User: Two sequences to work from.
Target, a PylC N-terminal domain-containing protein from Bacteroidota: MNILITAANSAEAHRLKNQLNTENIILGDYLELPAFMLKSANMIRLPNPISLSYTHEMLTLCLDKEIKKVYALREEELTNLVKAEQLFGEYGIEVVHGS
Starting design, an 84-residue minibinder: MEKLTKEEKEEIEKNIKRAADRMIEYAEKHGGFKSAEEEIALKEKIEKQFRIVLEGLPNEDAKEFIGQTASKYIAKAIRKVKKQ

Here is the predicted structure of the unmutated complex.
């Protein structure tokens, strides 16, 4: 069971990872990540929120990576995922609203 | 509104195919479908799930393309799981 935290380029994402203090965290960002971050086994590139298929791309990613909880830290990500919260819930995936 | 390019259609189709495959695999693992009635109900449910997401899109050409593509790949995904 994995947790996705977005906005991996941000200090907020790393603070949340440390706060949760678990082995099951995947960090990611739809913005470009430095090569040294991508060397990490749990760092991934995310779909761009402006994609016309964004919601389904995120659903596919969550199913592929066994992600059951998503912390969408960028407003543009959260806005899109909240609209699909019921859909994700049908697949056992929680979209976490703010803290 | 703007028409989708060939490149945009190809990318969207790839993404929809992967989504349909995963959604059907999930349904097969979590209750499955053993009758023609259950199979039809599952197809309709997943098509509805795609339509709800599409209603938020501003681009009518994209809505039409994605809807047609989803129907195609949901049917294909069901057949693939039945063969396994």
């Amino acid at each position: 069971m994995n947790i996705l935290i977005t906005a991996a380029n941000s200090a907020e994402a790393h603070r949340l990872k440390n706060q949760l203090n678990t082995e099951n965290i995947i960090l990611g960002d739809y913005l470009e990540l430095p090569a040294f971050m991508l060397k990490s086994a749990n760092m991934i590139r995310l779909p761009n929120p402006i994609s016309l298929s964004y919601t389904h791309e995120m659903l596919t990613l969550c199913l592929d990576k066994e992600i059951k909880k998503v912390y969408a830290l960028r407003e543009e990500e959260l806005t899109n995922l909240v609209k699909a919260e019921q859909l994700f819930g049908e697949y056992g995936i929680e979209v976490v609203h703010g803290s | 509104m703007e028409k989708l390019t060939k490149e945009e259609k190809e990318e969207i189709e790839k993404n929809i195919k992967r989504a349909a495959d995963r959604m059907i695999e999930y349904a097969e693992k979590h209750g499955g479908f053993k009758s023609a009635e259950e199979e039809i109900a599952l197809k309709e449910k997943i098509e509805k799930q795609f339509r709800i997401v599409l209603e938020g899109l501003p681009n009518e050409d994209a809505k039409e393309f994605i809807g047609q593509t989803a129907s195609k790949y949901i049917a294909k995904a069901i057949r693939k799981v039945k063969k396994q």
Where on the target does the binder sit, and how does it hold on?

Model: The site is two stretches of the target: residues 51 to 64, a loop running into a helix, and residues 83 to 92, mostly helical. Two binder helices cover it. On helix 1, the binder's Ile12 rests against the target's Leu52, Asn15 hydrogen-bonds to Ser53 and Glu57, and Arg22 forms a salt bridge with Asp64 while lying along Leu63. Ala19 touches His56, Arg18 reaches Thr60, Met23 meets Leu59 and Tyr91, and Tyr26 also meets Tyr91. On helix 2, Gln49 contacts Leu87 and Tyr91 and hydrogen-bonds to Glu90 and Tyr91, Phe50 covers His56, and Val53 sits on Thr55 and His56. All of this, structures and outcomes alike, is computed rather than measured, so real binding could turn out differently.

User: Begin with helix 1. What happens with tyrosine in place of Glu11?

Model: This mutation scores above the starting design, so it becomes the running best. Glu11 has no steady contact with the target. Tyr11 lies against the target's Glu57 and hydrogen-bonds to it. In exchange, the binder's Asn15 loses its hydrogen bonds to Ser53 and Glu57, though it still touches Glu57. A likely reason for the gain is that an acidic side chain near an acidic target residue gives way to a neutral one that can both cover it and hydrogen-bond.

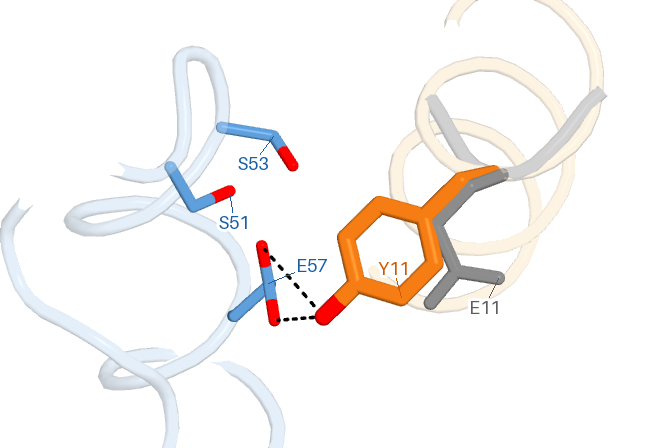
Tyrosine in place of Glu11, near the target's Ser51, Ser53 and Glu57; the old side chain is gray, the new one orange and the target's residues blue. Here and below, any dashes link polar atoms that lie close in one sampled model; the text follows the consensus of the predictions, so the two can differ.

User: With Tyr11 in place, what about glutamate in place of Arg18?

Model: It scores far below the running best, which stays as it is. Arg18, on helix 1, makes only a light contact with the target's Thr60, so little is visibly at stake. With Glu18, the model no longer settles on a trustworthy placement of the binder, and there are no new contacts to read. The reversal of charge may be the problem, since the target's Glu57 is close by and also negative, but that is an inference.

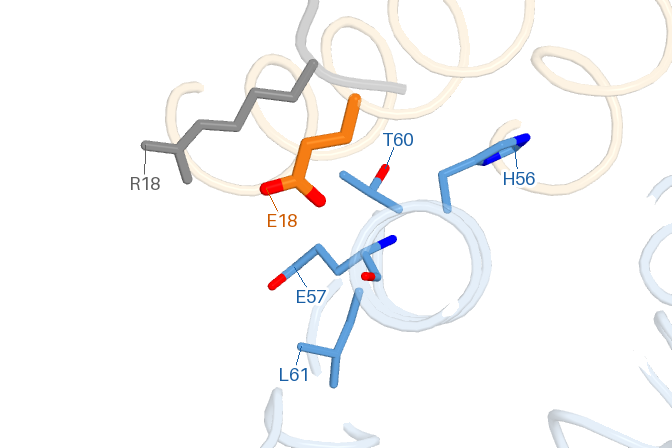
Glutamate in place of Arg18, laid onto the earlier design's pose, with the target's His56, Glu57, Thr60 and Leu61.

User: Further along the same helix, how does isoleucine in place of Arg22 do?

Model: Isoleucine here scores far below the running best and isn't kept. Arg22 lies against the target's Leu63 and Asp64 and forms a salt bridge with Asp64. Ile22 could still offer a greasy surface to Leu63, but it has no charge to pair with Asp64. Losing that pairing probably explains the drop. The model gives no dependable pose for the variant, so its actual contacts are unknown.

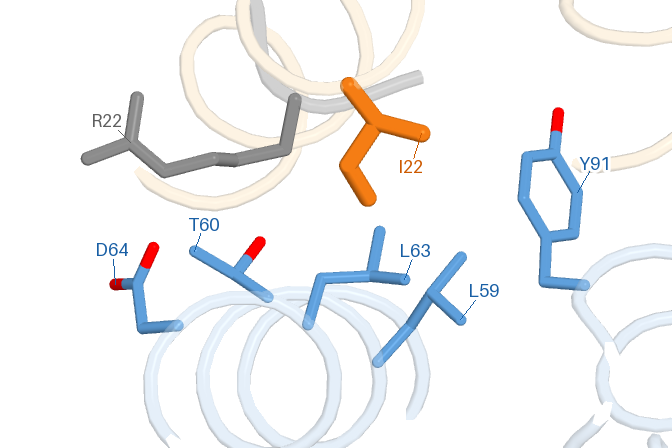
Isoleucine in place of Arg22, laid onto the earlier design's pose, with the target's Leu59, Thr60, Leu63, Asp64 and Tyr91.

User: Now helix 2. What does isoleucine in place of Leu54 do?

Model: The mutation scores above the running best and is carried forward, so the design now has Tyr11 and Ile54. Residue 54 has no steady contact with the target either before or after the change. The two side chains are the same size and equally greasy, differing only in where they branch. The contacts don't explain the gain.

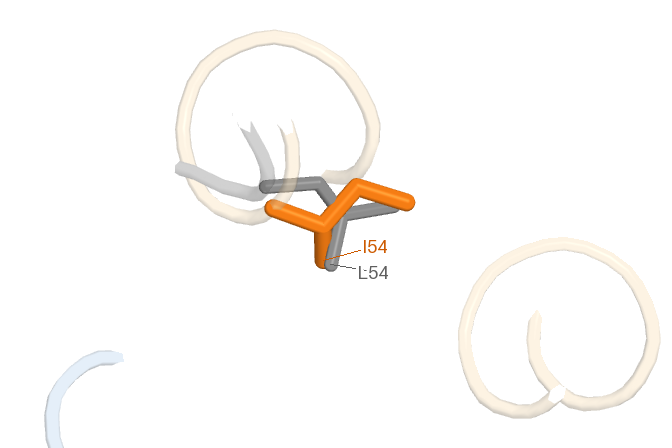
Isoleucine in place of Leu54, with no target residue close enough to be drawn.

User: And tyrosine in place of Lys43, also on helix 2?

Model: That scores far below the running best, and Lys43 stays. This lysine doesn't steadily touch the target, so no interface contact is lost directly. Even so, the model can't place the tyrosine variant with any assurance. Nothing in the contacts says why, and the cause may lie within the binder itself.

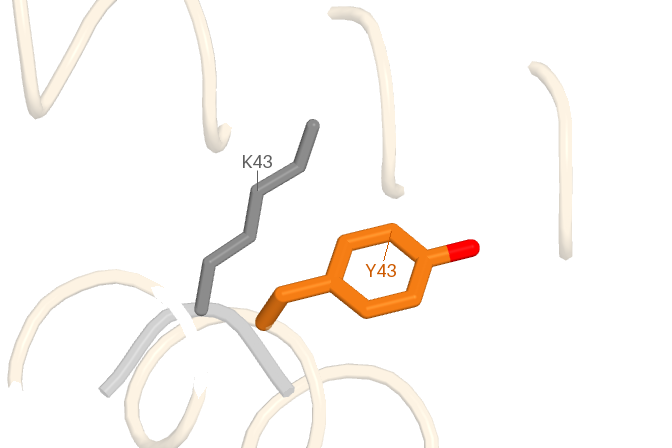
Tyrosine in place of Lys43, laid onto the earlier design's pose, with no target residue close enough to be drawn.

User: Back on helix 1, how does lysine in place of Ile12 fare?

Model: Lysine scores far below the running best, so Ile12 remains. Ile12 is a greasy side chain resting on the target's Leu52, which is greasy too. Lys12 still touches Leu52 and adds a hydrogen bond to Ser51, while the binder's Leu57 moves in on Leu52 and Ala19 loses its contact with His56. The added hydrogen bond doesn't rescue the design. Plausibly, a charged group is poorly suited to a spot facing leucine.

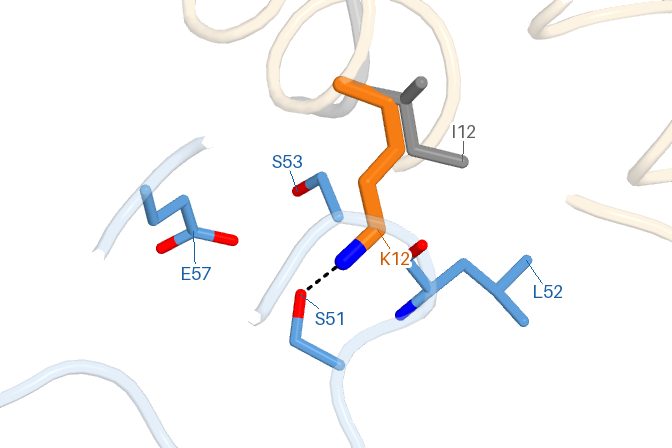
Lysine in place of Ile12, near the target's Ser51, Leu52, Ser53 and Glu57.

User: What about histidine in place of Phe50 on helix 2?

Model: Histidine scores below the running best and is dropped. Both side chains lie against the target's His56, so the direct contact survives. Elsewhere, the binder's Gln49 loses its hydrogen bonds to Glu90 and Tyr91 along with its contact with Tyr91. Asn15 regains hydrogen bonds to Ser53 and Glu57, and Ile12 reaches Ser53, but these don't make up the difference. One possible reason is that histidine, though aromatic, is smaller and more polar than phenylalanine and so covers His56 less well.

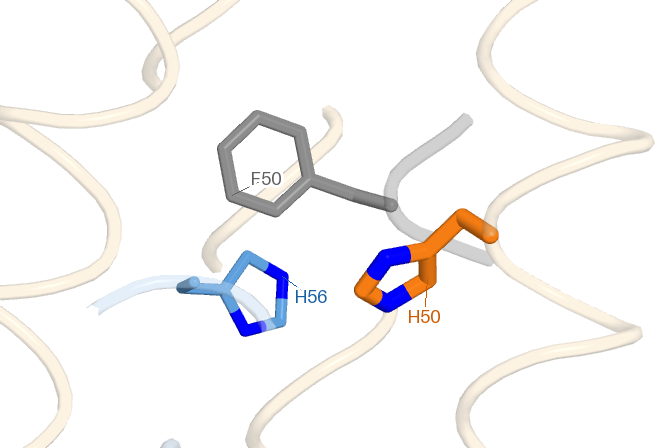
Histidine in place of Phe50, beside the target's His56.

User: Near the end of helix 2, what does glutamine in place of Gly56 do?

Model: Glutamine scores above the running best and is carried forward, joining Tyr11 and Ile54. Gly56 has no side chain and no steady contact with the target. Gln56 reaches the target's Lys83, its side chain hydrogen-bonding to the backbone there. This new contact at a previously unused position is the likely source of the predicted gain.

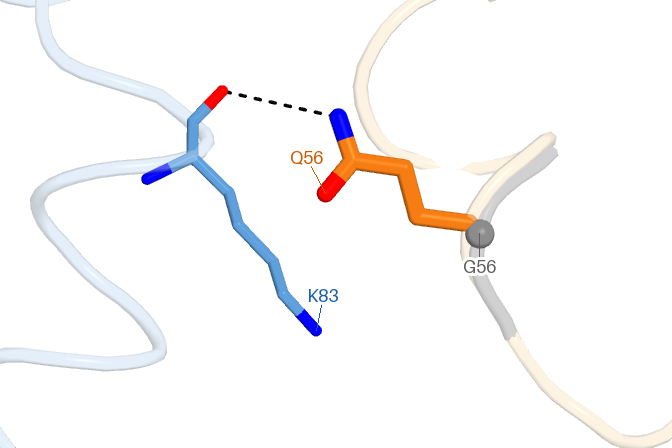
Glutamine in place of Gly56, beside the target's Lys83.

User: With those three mutations in the design, how does tyrosine in place of Val53 do?

Model: It scores far below the running best, and Val53 stays. Valine is small and greasy, and it sits against the target's Thr55 and His56. Tyr53 holds neither of them steadily. The simplest inference is size: tyrosine is much bulkier and probably doesn't fit in the space valine fills.

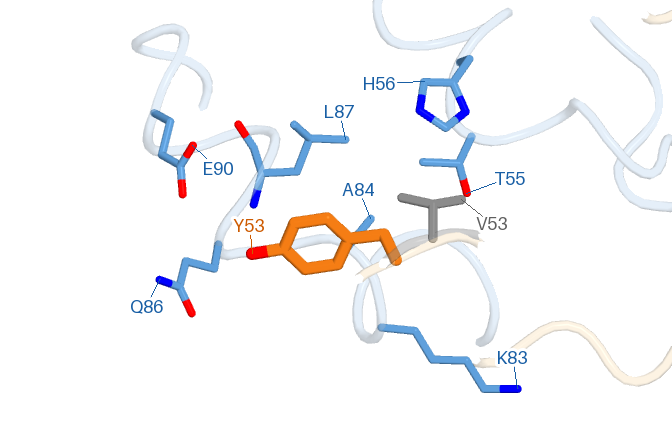
Tyrosine in place of Val53, with the target's Thr55, His56, Lys83, Ala84, Gln86, Leu87 and Glu90.

User: Returning to position 12, what if leucine goes in place of Ile12?

Model: Leucine scores level with the running best, so the design is left unchanged. Leu12 keeps the contact with the target's Leu52 and also touches Ser53. Around it, Asn15 gains a hydrogen bond to Ser53, while Ile16 loses its contact with His56 and the backbone of Ala19 loses its hydrogen bond to Thr60. Since leucine is as greasy as isoleucine and the same size, a similar result is reasonable, with small gains and losses seeming to offset each other.

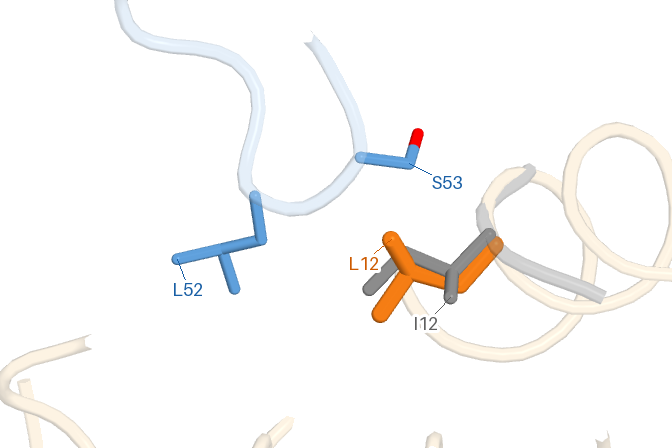
Leucine in place of Ile12, beside the target's Leu52 and Ser53.

User: Then glutamate in place of Lys17, on helix 1?

Model: This one also scores about level with the running best and isn't adopted. Neither Lys17 nor Glu17 makes a steady contact with the target. The mutation reverses a charge, but at a position that takes no direct part in the interface, which probably accounts for the small effect.

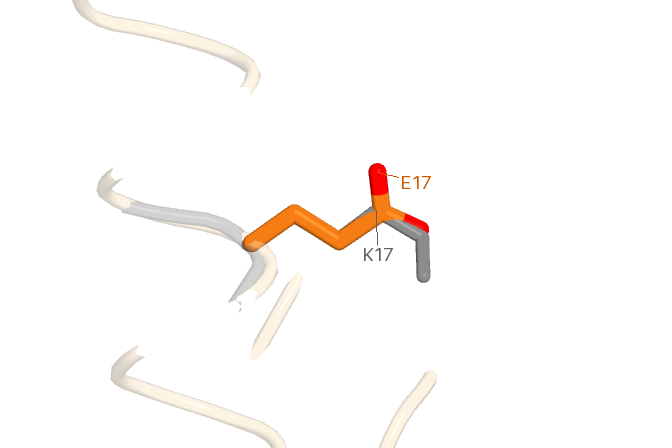
Glutamate in place of Lys17, with no target residue close enough to be drawn.

User: How about aspartate in place of Leu4, in the loop before helix 1?

Model: There is no real change: it scores level with the running best, and Leu4 is kept. Leu4 only grazes the target's Leu52, and Asp4 doesn't steadily touch the target at all. The binder's Leu57 and Pro58 now rest against Leu52, while the backbone of Ala19 gives up its hydrogen bond to Thr60. Little was riding on Leu4 to begin with, and the greasy contacts from Leu57 and Pro58 may make up for its loss.

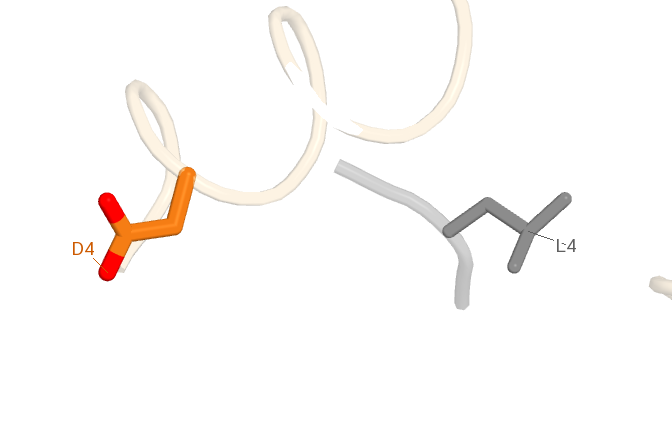
Aspartate in place of Leu4, with the old binder laid onto the new pose and no target residue close enough to be drawn.

User: Position 53 again: what does threonine in place of Val53 do?

Model: Threonine scores below the running best, though not as far below as tyrosine did. It is nearly the same size as valine and keeps the contacts with the target's Thr55 and His56, and the binder's Leu57 gains one with Leu52. The contact list therefore shows no loss. What differs is polarity, so the hydroxyl group that threonine brings may be unwelcome here. Val53 stays.

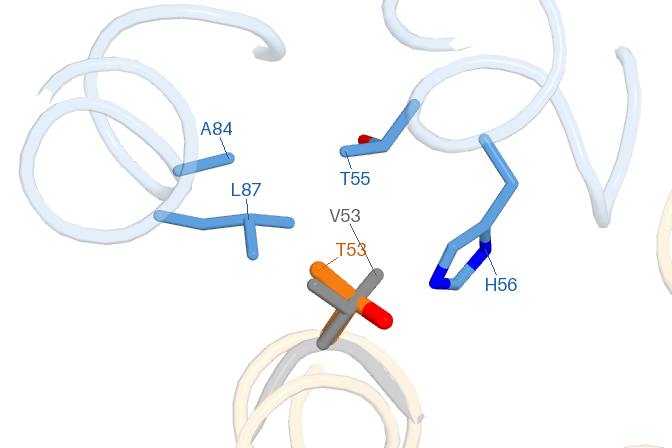
Threonine in place of Val53, with the target's Thr55, His56, Ala84 and Leu87.

User: And at position 22, tyrosine in place of Arg22?

Model: Tyrosine scores far below the running best, so Arg22 stays. On paper, Tyr22 looks well connected: it lies against the target's Thr60, Leu63 and Asp64 and hydrogen-bonds to Asp64. But the salt bridge is gone, and so is the hydrogen bond from Ala19's backbone to Thr60. As with isoleucine, the missing positive charge is the likeliest reason, and a neutral hydrogen bond to Asp64 doesn't appear to replace it.

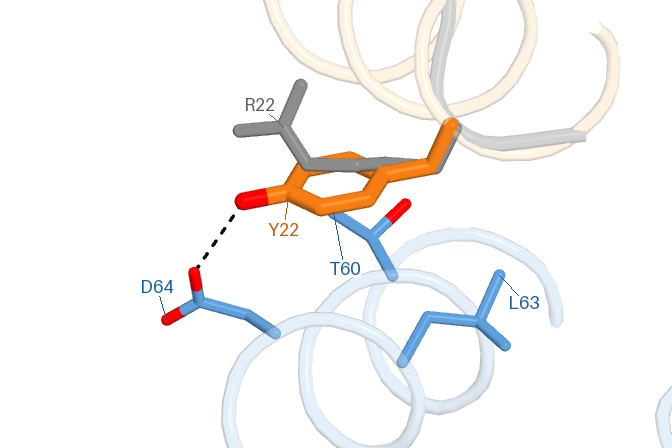
Tyrosine in place of Arg22, beside the target's Thr60, Leu63 and Asp64.

User: What happens with glycine in place of Asn15?

Model: Glycine scores far below the running best and is rejected. In the running best, Asn15 lies against the target's Glu57. Gly15 loses that contact and has only a slight brush with Thr60. Glycine has no side chain to fill the space, and it also tends to loosen helices, so either effect could contribute.

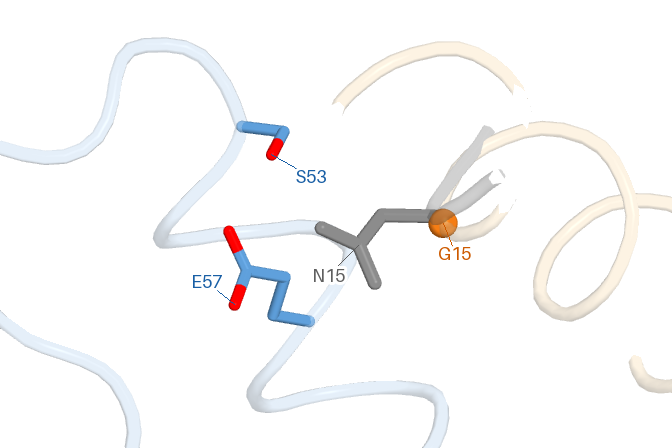
Glycine in place of Asn15, near the target's Ser53 and Glu57.

User: On helix 2, how does isoleucine in place of Gln49 do?

Model: It scores far below the running best, and Gln49 is kept. Gln49 touches the target's Leu87 and Tyr91 and hydrogen-bonds to Glu90 and Tyr91. Ile49 holds on to Leu87 alone. Nearby, the binder's Lys45 comes to rest on Glu90, and Arg22 stops lying against Asp64 but hydrogen-bonds to the backbone of Leu63. The probable reason is that isoleucine's side chain can't form hydrogen bonds, leaving polar partners unmatched.

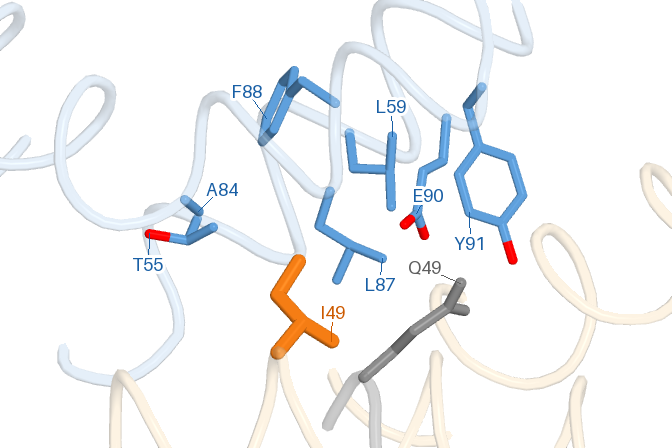
Isoleucine in place of Gln49, with the target's Thr55, Leu59, Ala84, Leu87, Phe88, Glu90 and Tyr91.

User: And tryptophan in place of Arg22?

Model: Tryptophan scores far below the running best, which is unchanged. It gives up the salt bridge with the target's Asp64, and the model finds no pose for it that can be relied on. Isoleucine, tyrosine and tryptophan differ widely in size and shape, yet all three fall far short here. What they share is the lack of arginine's positive charge, which fits the idea that Asp64 wants a charged partner.

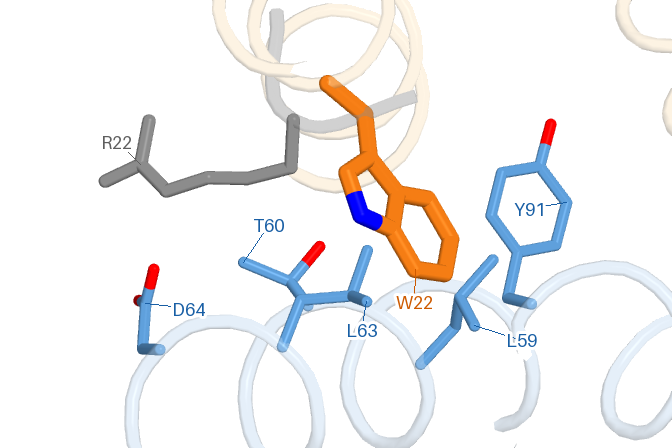
Tryptophan in place of Arg22, laid onto the earlier design's pose, with the target's Leu59, Thr60, Leu63, Asp64 and Tyr91.

User: So which design comes out on top, and how does it compare with the start?

Model: The best is the design carrying tyrosine at 11, isoleucine at 54 and glutamine at 56, and it scores far above the starting design. The model is confident in its predicted interface. Tyr11 and Gln56 add contacts with the target's Glu57 and Lys83, while Ile54 adds none.
Final design: MEKLTKEEKEYIEKNIKRAADRMIEYAEKHGGFKSAEEEIALKEKIEKQFRIVIEQLPNEDAKEFIGQTASKYIAKAIRKVKKQ

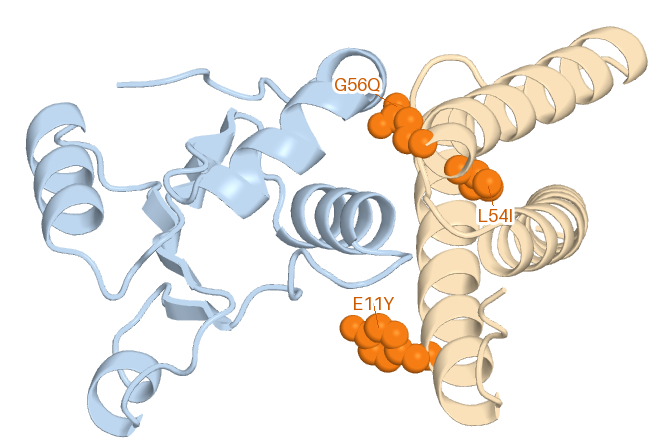
The whole final complex, with the target in pale blue, the binder in pale orange and the side chains that differ from the start as orange spheres.

User: What does this target want from a binder, then?

Model: The predictions favor a greasy side chain at position 12, facing the target's Leu52: isoleucine and leucine come out level, and lysine far below. Position 22 calls for arginine's positive charge opposite Asp64, since none of the three uncharged replacements comes close. At 49, glutamine's mix of contact and hydrogen bonding suits Leu87, Glu90 and Tyr91, and a purely greasy isoleucine doesn't.

Position 53 favors something small and greasy against Thr55 and His56, with tyrosine far below and threonine below. Position 50 favors phenylalanine over histidine against His56. Asparagine at 15 is worth keeping beside Glu57, though only glycine was tried there. Tyrosine at 11 and glutamine at 56 show that positions without contacts can be put to use, by reaching Glu57 and the backbone of Lys83.

The things to avoid are a negative charge at 18, loss of the positive charge at 22, and bulk at 53. Positions 4 and 17 seem tolerant of the single changes tried. Distance from the target doesn't guarantee tolerance, though: tyrosine at 43 scores far below and isoleucine at 54 scores above, and the contacts explain neither. Ala19, Met23 and Tyr26 also touch the target, but with no mutations tried there, their importance remains open.